Engineer: What surface does this antibody Fv cover on its target, a bacterial DUF6953 family protein?

Target: MTTAAVAEWMLAQVRERGMLEQEVAVYAIFRQFGAEFTYTNENGSPAIARPVLNAFKRLSGDEVVWSRADRSWRLREHYDRVGRQQE

Starting design: VH: EVQLVESGGGLVKPGGSLRLSCAASGFTVSEHEMHWVRQAPGKGLEWVSSIAPGGIFIYYADSVKGRFTISRDNSGNSLFLQMNSLRVEDTAVYYCARETARETETGYIHYIDNWGQGTLVTVSS VL: QSVLTQTPSASGTPGQRVTISCSGSRSIIGTNPVYWFQQFPGAAPQLLIYRDDIRPSGVPARFSGSKSDTSASLAISGLRSEDEAHYYCAALDLSRHRYVFGGGTKVTVL

Folding the sequences together gives this model.
């Protein structure tokens, strides 16, 4: 199981559901791919490993944005500002 | 041989508390996602709570959130459910269940493969 | 639970094929593994089928599972009197981090 496989799974989830919440993703990754693709951050919360996030960013390109308000990845809309991070 | 044995059920008044225990043998509790599932008399199965390996991922059904707490004692190889502010609708047989994982080339497949025999909780005046 | 819907009962005579259905949304059944549990009166549930169609060791081949995007089915071929039990479907609701169970189907052998 590889970071590329996890990133492909993440993209498939965003495409299938329109949105992928970080809390949903991190638990699903832990179950389906294993603990090596997650870690516990400074706040004691589970987080997706940085290599997975980097691979997901490369794979999804401009198709996917991060919503800070919803703590979720979603498909880009034509009204979105340039870049990955959105309000 | 995998075995799960629940205990701690009994009769309690509304507003009271109980602590359920699940003693595990034949496997290491901390390596598995563990579940509590309940069944009200004459009714179907209702998932209550889970705790994953590592203890970071802990989840509850909406009906019990804030009142019930799942925990485990790795040295005693046991799972617990602390039930506070009990209501009549919490009356059920409570099962401890083990989830296991099987590795495949594309990831892990998970399934609940073992259940205890249950312990009855009755909440009544 | 209302998320997974099972008919409350099904019946057959010995030797017949009985099919139990479990209906739900594509986001539950279509995208997540489906499980089946058998429960005899007074006993704990036992795993019968996992990941849609896989029988664990010891489950007779006359039990089979299948699914589509919104429905899962359990079939019992060659029905026997010892198959009289309640049958529950279940799936992991990934968006809510929890298992959901169907309401159960009582199979009666006539």
């Amino acid at each position: 199981m590889t970071t590329a496989a996890v990133a492909e799974w993440m993209l498939a989830q965003v495409r299938e559901r329109g949105m992928l919440e970080q809390e949903v993703a991190v638990y699903a990754i832990f179950r389906q791919f294993g603990a090596e693709f997650t870690y516990t951050n400074e706040n004691g919360s589970p987080a997706i490993a940085r290599p997975v996030l980097n691979a997901f960013k490369r794979l999804s390109g401009d198709e996917v944005v991060w919503s800070r308000a919803d703590r979720s990845w979603r498909l880009r809309e034509h009204y979105d500002r340039v870049g990955r991070q959105q309000e | 041989e995998v075995q799960l044995v629940e205990s701690g059920g009994g009769l309690v008044k509304p507003g009271g508390s109980l602590r359920l225990s699940c003693a595990a043998s034949g496997f290491t509790v901390s390596e598995h996602e563990m579940h509590w599932v309940r069944q009200a008399p004459g009714k179907g199965l209702e998932w209550v709570s889970s705790i994953a390996p590592g203890g970071i991922f802990i989840y509850y059904a909406d009906s019990v959130k804030g009142r019930f707490t799942i925990s485990r004692d790795n040295s005693g190889n046991s799972l617990f459910l602390q039930m506070n502010s009990l209501r009549v609708e919490d009356t059920a047989v409570y099962y401890c269940a083990r989830e296991t994982a099987r590795e495949t080339e594309t990831g892990y497949i998970h399934y609940i493969d073992n259940w205890g025999q249950g312990t009855l909780v009755t909440v009544s005046s | 639970q209302s998320v997974l819907t099972q008919t409350p009962s099904a019946s057959g005579t010995p030797g017949q094929r009985v099919t139990i259905s479990c209906s739900g949304s594509r986001s539950i059944i279509g995208t997540n593994p489906v499980y089946w549990f058998q429960q005899f009166p007074g006993a704990a549930p036992q795993l019968l089928i996992y990941r849609d169609d896989i029988r664990p060791s010891g489950v007779p081949a006359r039990f089979s599972g299948s699914k589509s995007d919104t429905s899962a089915s359990l079939a019992i071929s060659g029905l026997r009197s010892e198959d009289e039990a309640h049958y529950y479907c279940a799936a992991l609701d990934l968006s809510r981090h929890r298992y959901v169970f169907g309401g159960g189907t009582k199979v009666t052998v006539l």

Analyst: Mostly a helical face bearing Tyr27, Phe30 and Arg31, along with Met1 and Pro46. Antibody residues are always marked heavy or light, the rest are the target's, and numbering is sequential along each chain. Every structure and outcome here is computed, not measured.

Engineer: Heavy Pro53 rests on Phe30, heavy Glu103 on Met1, and light His97 on Glu23, Val24 and Tyr27. How would heavy P53Q/E103R with light H97F change the interaction?

Analyst: It is predicted to strengthen it, and this mutant becomes the working design. All three positions keep their partners. Phenylalanine may suit the nonpolar Val24 and the Tyr27 ring, but no single mutation can take the credit.

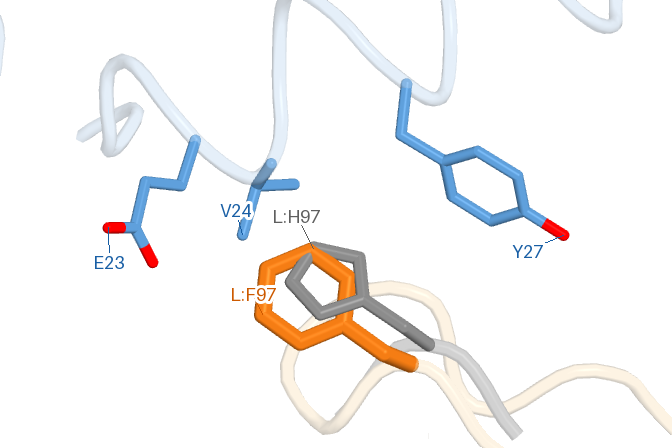
Light H97F near Glu23, Val24 and Tyr27, with the old side chain gray, the new one orange and target residues blue. These views use one predicted model apiece and draw its polar contacts as dashes; a bond that most other predictions lack is treated as absent in the text.

Engineer: Heavy Ile56 sits on Pro46, light Ser95 grazes Arg17 and Val24, and light Tyr99 hydrogen-bonds to Arg31. With heavy I56V and light S95T/Y99D, would the binder hold more firmly?

Analyst: No, less firmly in the model. The first two keep their contacts, but light Asp99 has no steady partner. Heavy His110 gains a hydrogen bond to Arg31, while heavy Glu33 loses one to Tyr27. Removing the tyrosine plausibly unsettles this network.

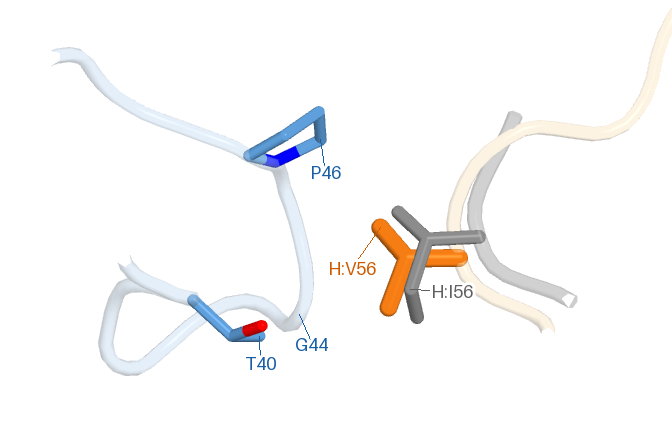
Heavy I56V near Thr40, Gly44 and Pro46.

Engineer: Heavy Ala52 brushes Phe30, heavy Ile56 meets Pro46, and heavy Thr106 skims Met1 and Phe33. Would heavy A52V/I56W/T106D lose grip?

Analyst: Yes, its predicted grip loosens greatly. Heavy Val52 presses on Tyr27 and Phe30, heavy Trp56 adds Phe30, and heavy Asp106 stays marginal, while heavy Tyr108 loses Met1. The added contacts don't explain the drop, though crowding is possible.

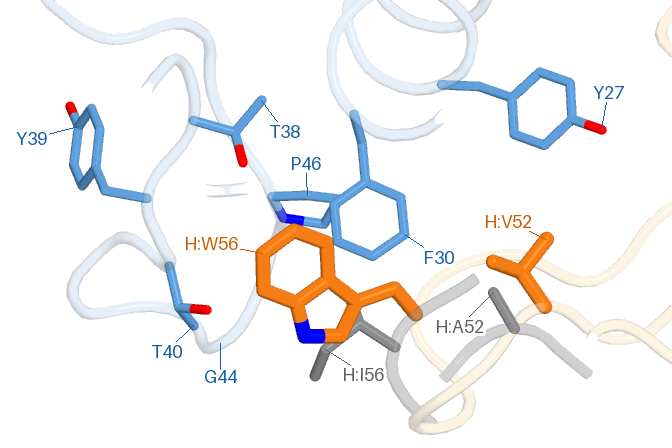
Heavy A52V/I56W near Tyr27, Phe30 and Pro46.

Engineer: Light Leu94 lies against Val24, Tyr27 and Ala28. What would light L94M do to the interaction?

Analyst: Likely nothing, by the prediction. Methionine retains only Ala28, suggesting some latitude in this packing.

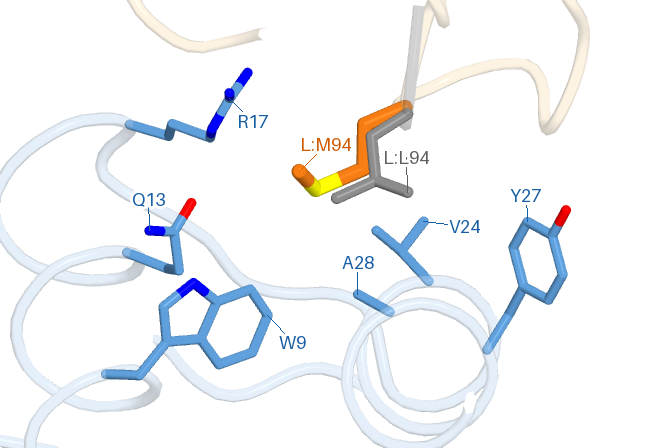
Light L94M near Val24, Tyr27 and Ala28.

Engineer: Would heavy Y59P with light L94R hold more firmly, replacing that leucine and a tyrosine that leans on Tyr27?

Analyst: No, the modelled hold is far weaker. Heavy Pro59 leaves the target, and light Arg94 only grazes Val24 and Gln32. Despite gains nearby, heavy Phe57 loses Val26, Phe30 and Pro46, perhaps because proline distorts CDR-H2.

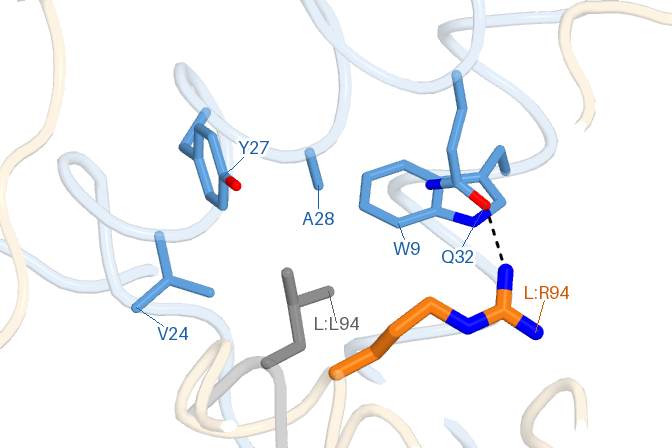
Light L94R near Val24, Tyr27, Ala28 and Gln32.

Engineer: Heavy His110 lies against Arg31 and hydrogen-bonds to its backbone, and light Tyr35 brushes the same arginine. Would heavy H110K with light Y35R lose grip?

Analyst: Yes, a large loss is predicted, with no reliable placement of the binder. Two added positive charges may repel Arg31.

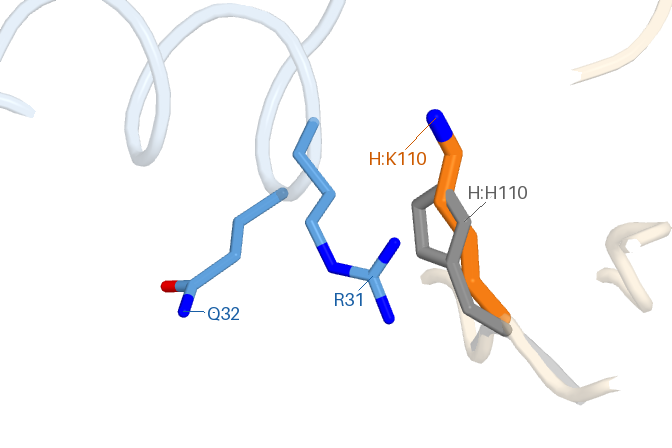
Heavy H110K laid onto the earlier pose, near Arg31 and Gln32.

Engineer: Heavy Glu105 skims Met1, and light Thr31 hydrogen-bonds to Arg17. How would heavy E105Q with light T31N affect binding?

Analyst: Little change is expected. Heavy Gln105 still skims Met1, and light Asn31 meets Arg17 without the bond, which seems dispensable.

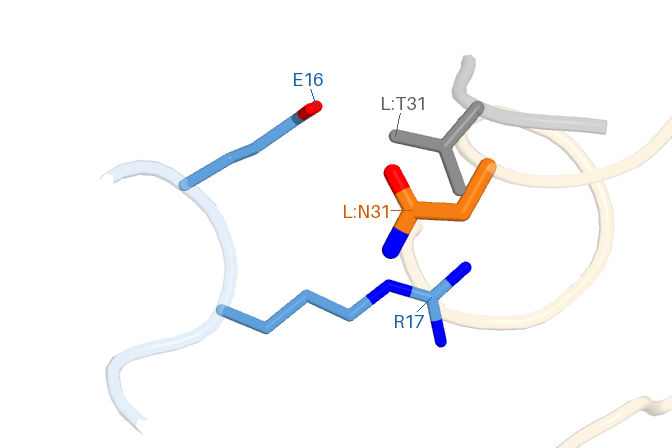
Light T31N near Glu16 and Arg17.

Engineer: Heavy Tyr59 contacts Tyr27, and light Leu92 contacts Arg31. Would heavy Y59M with light L92N give a firmer hold?

Analyst: No, a weaker one is predicted. Heavy Met59 still meets Tyr27, but light Asn92 hardly reaches Arg31. Poorer packing at either position could be responsible.

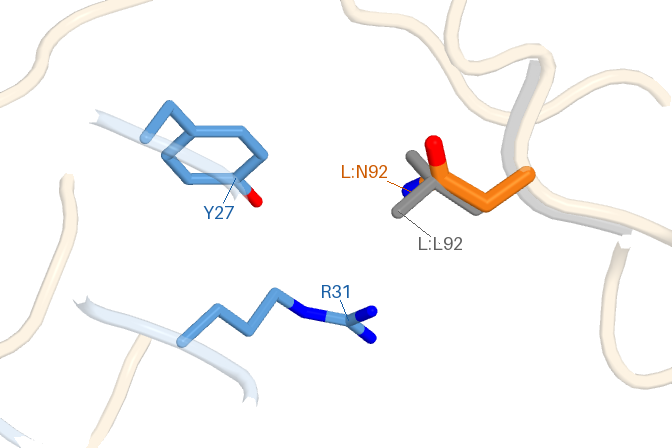
Light L92N near Tyr27 and Arg31.

Engineer: Would heavy Y59L alone, at that Tyr27 contact, lose grip?

Analyst: Yes, the computed grip loosens. Leucine still touches Tyr27, so the tyrosine's ring or hydroxyl probably supplies something an aliphatic chain cannot.

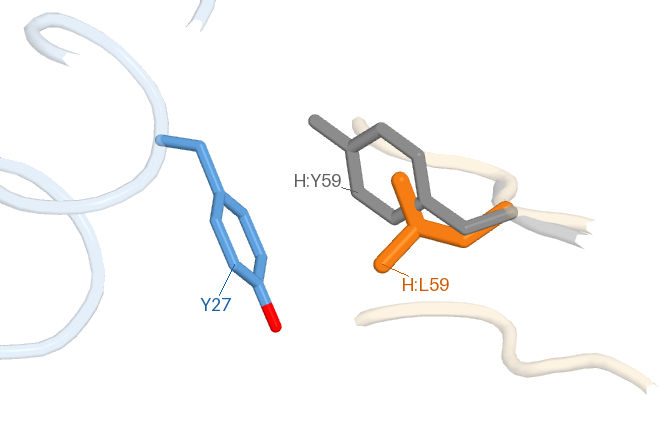
Heavy Y59L near Tyr27.

Engineer: Heavy Gln53 rests on Phe30, and light Leu92 on Arg31. How would heavy Q53M with light L92I change the interaction?

Analyst: It is predicted to weaken it. Heavy Met53 keeps Phe30, while light Ile92 only brushes Tyr27 and Arg31. Leucine's shape may fit the arginine better, though neither mutation is isolated.

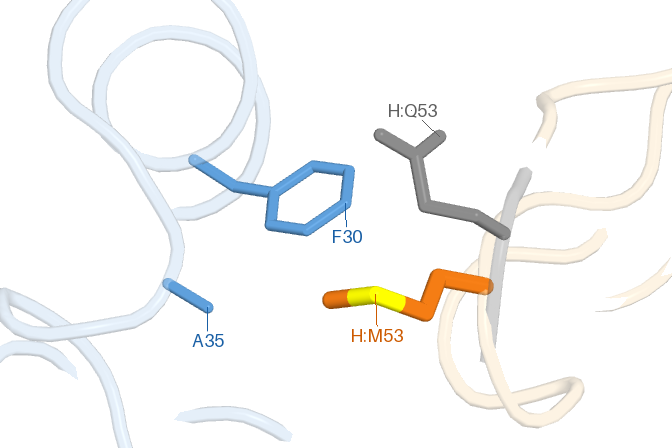
Heavy Q53M near Phe30 and Ala35.

Engineer: Heavy Gln53 meets Phe30, while light Leu94 and light Phe97 together cover Glu23, Val24, Tyr27 and Ala28. Would heavy Q53L with light L94Y/F97M hold more firmly?

Analyst: No, less firmly, as modelled. Heavy Leu53 keeps Phe30, and light Tyr94 hydrogen-bonds to Arg31 but gives up Val24. Light Met97 retains only Glu23. The lost nonpolar cover may outweigh the new bond.

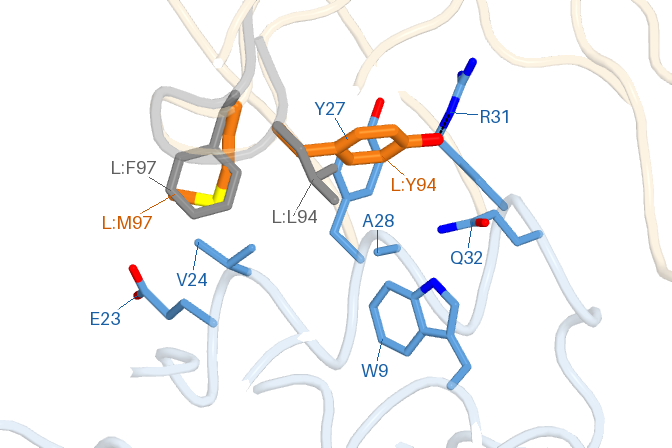
Light L94Y/F97M near Glu23, Val24, Tyr27, Ala28 and Arg31.

Engineer: Heavy Thr106 lightly touches Met1 and Phe33. Would heavy T106S lose grip?

Analyst: No, its predicted grip stays about the same. Serine grazes those residues and Gln32, so the methyl group apparently matters little.

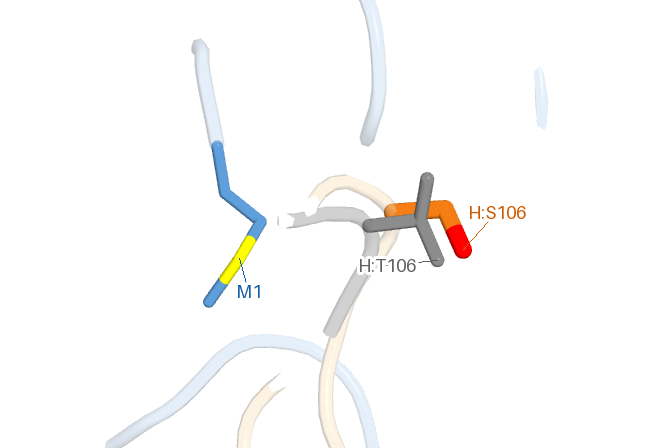
Heavy T106S near Met1.

Engineer: Heavy Glu33 hydrogen-bonds to Tyr27 and forms a salt bridge with Arg31, while heavy Arg102 has no steady partner. How would heavy E33Y/R102I affect binding?

Analyst: It is predicted to strengthen it, making this the working design. Heavy Tyr33 lies against Arg31, and heavy Ile102 stays unengaged. Heavy Ile56 gains Phe30, heavy Tyr59 hydrogen-bonds to Glu23, and light Leu94 reaches Arg31. With heavy Glu99 already pairing with that arginine, a ring may serve better than a second acid, though either mutation could contribute.

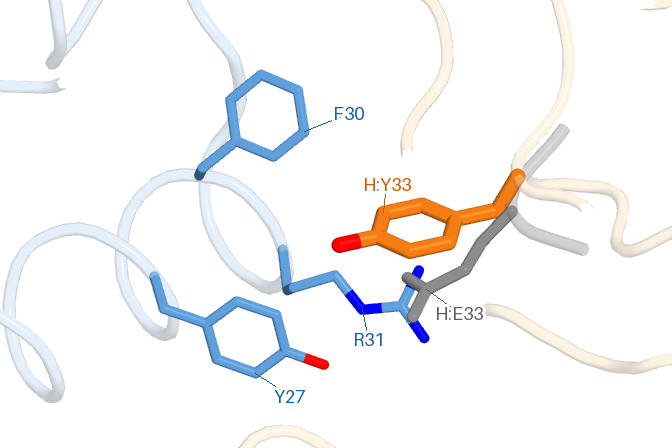
Heavy E33Y near Tyr27, Phe30 and Arg31.

Engineer: Heavy Glu105 now shares a backbone hydrogen bond with Met1, and light Thr31 bonds to Arg17. Would heavy E105P with light T31G hold more firmly?

Analyst: No, about as firmly as before in the model. Both bonds disappear, leaving heavy Pro105 grazing Met1, which suggests these peripheral contacts carry little.

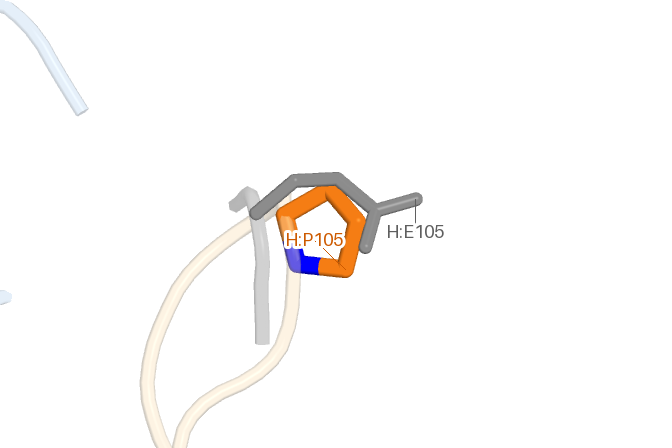
Heavy E105P, with no target residue close enough to draw.

Engineer: Heavy Gly107 skims Met1 and Gln32. Would heavy G107T lose grip?

Analyst: No, its predicted grip tightens, and it becomes the working design. Threonine hydrogen-bonds to the Gln32 backbone. That bond probably helps anchor CDR-H3, and replacing glycine may also steady the loop.

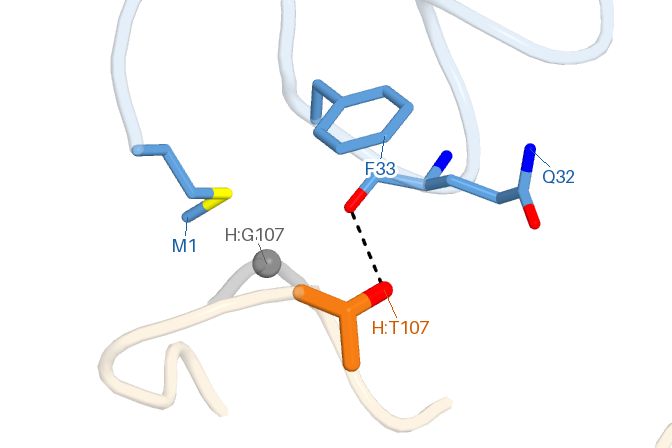
Heavy G107T near Met1, Gln32 and Phe33.

Engineer: Heavy Phe57 covers Val26, Tyr27, Phe30 and Pro46, heavy Tyr59 engages Glu23 and Tyr27, and light Arg98 brushes Tyr27. How would heavy F57L/Y59F with light R98W change the interaction?

Analyst: It is predicted to weaken it greatly. Heavy Leu57 keeps only Tyr27, and the other two have no steady contact. The binder shifts, gaining light-chain bonds to Arg17 as CDR-H2 lets go of Phe30. The original aromatic pair probably helps seat that loop.

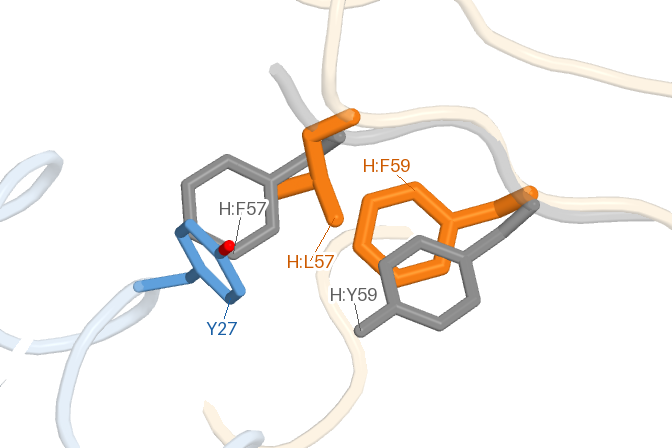
Heavy F57L/Y59F near Tyr27, with the old binder laid onto the new pose.

Engineer: Heavy Gln53 contacts Phe30, and heavy His110 holds Arg31. Would heavy Q53L/H110R give a firmer hold?

Analyst: No, a far weaker one is predicted, and no trustworthy pose emerges. As with lysine at heavy position 110, a long positive side chain may be unwelcome beside Arg31, although both mutants carry a second mutation.

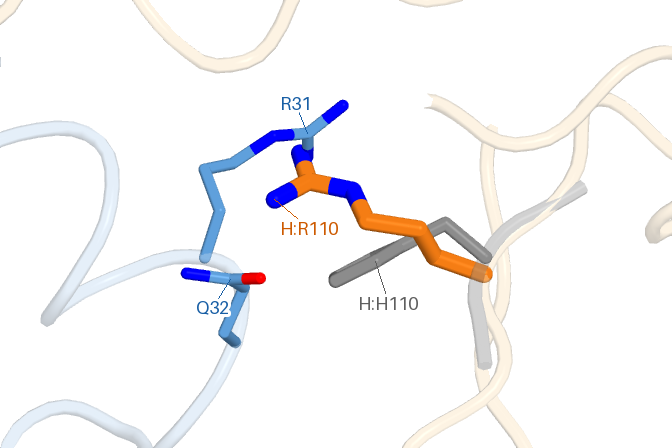
Heavy H110R laid onto the earlier pose, near Arg31 and Gln32.

Engineer: Which design comes out best overall?

Analyst: The one carrying heavy E33Y/P53Q/R102I/E103R/G107T and light H97F. It has a confidently modelled interface and is predicted to bind far better than the start.

Final design: VH: EVQLVESGGGLVKPGGSLRLSCAASGFTVSEHYMHWVRQAPGKGLEWVSSIAQGGIFIYYADSVKGRFTISRDNSGNSLFLQMNSLRVEDTAVYYCARETAIRTETTYIHYIDNWGQGTLVTVSS VL: QSVLTQTPSASGTPGQRVTISCSGSRSIIGTNPVYWFQQFPGAAPQLLIYRDDIRPSGVPARFSGSKSDTSASLAISGLRSEDEAHYYCAALDLSRFRYVFGGGTKVTVL

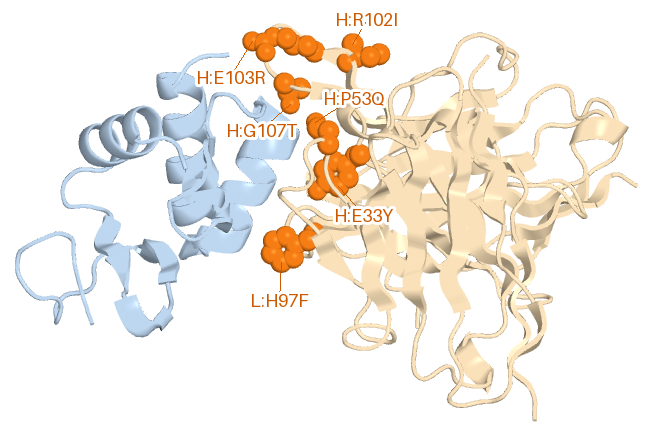
The final complex, with the target pale blue, the binder pale orange and the changed side chains as orange spheres.

Engineer: What does this target want from a binder?

Analyst: The predictions favor aromatic cover around Tyr27 and Phe30, from heavy Phe57, heavy Tyr59 and light Phe97, backed by heavy Ala52, heavy Gln53 and heavy Ile56. Around Arg31 they favor one acid, heavy Glu99, with packing from heavy Tyr33, heavy His110, light Leu92 and light Leu94. The Gln32 backbone takes hydrogen bonds from heavy Thr107 and heavy Tyr108, and heavy Arg103 pairs with Glu36.

Heavy positions 105 and 106 and light position 31 appear tolerant. The predictions disfavor replacing heavy Tyr59. With less certainty, since those mutations come in combinations, they also disfavor positive charges beside Arg31, extra bulk at heavy positions 52 and 56, and losing the rings of heavy Phe57, light Phe97 or light Tyr99.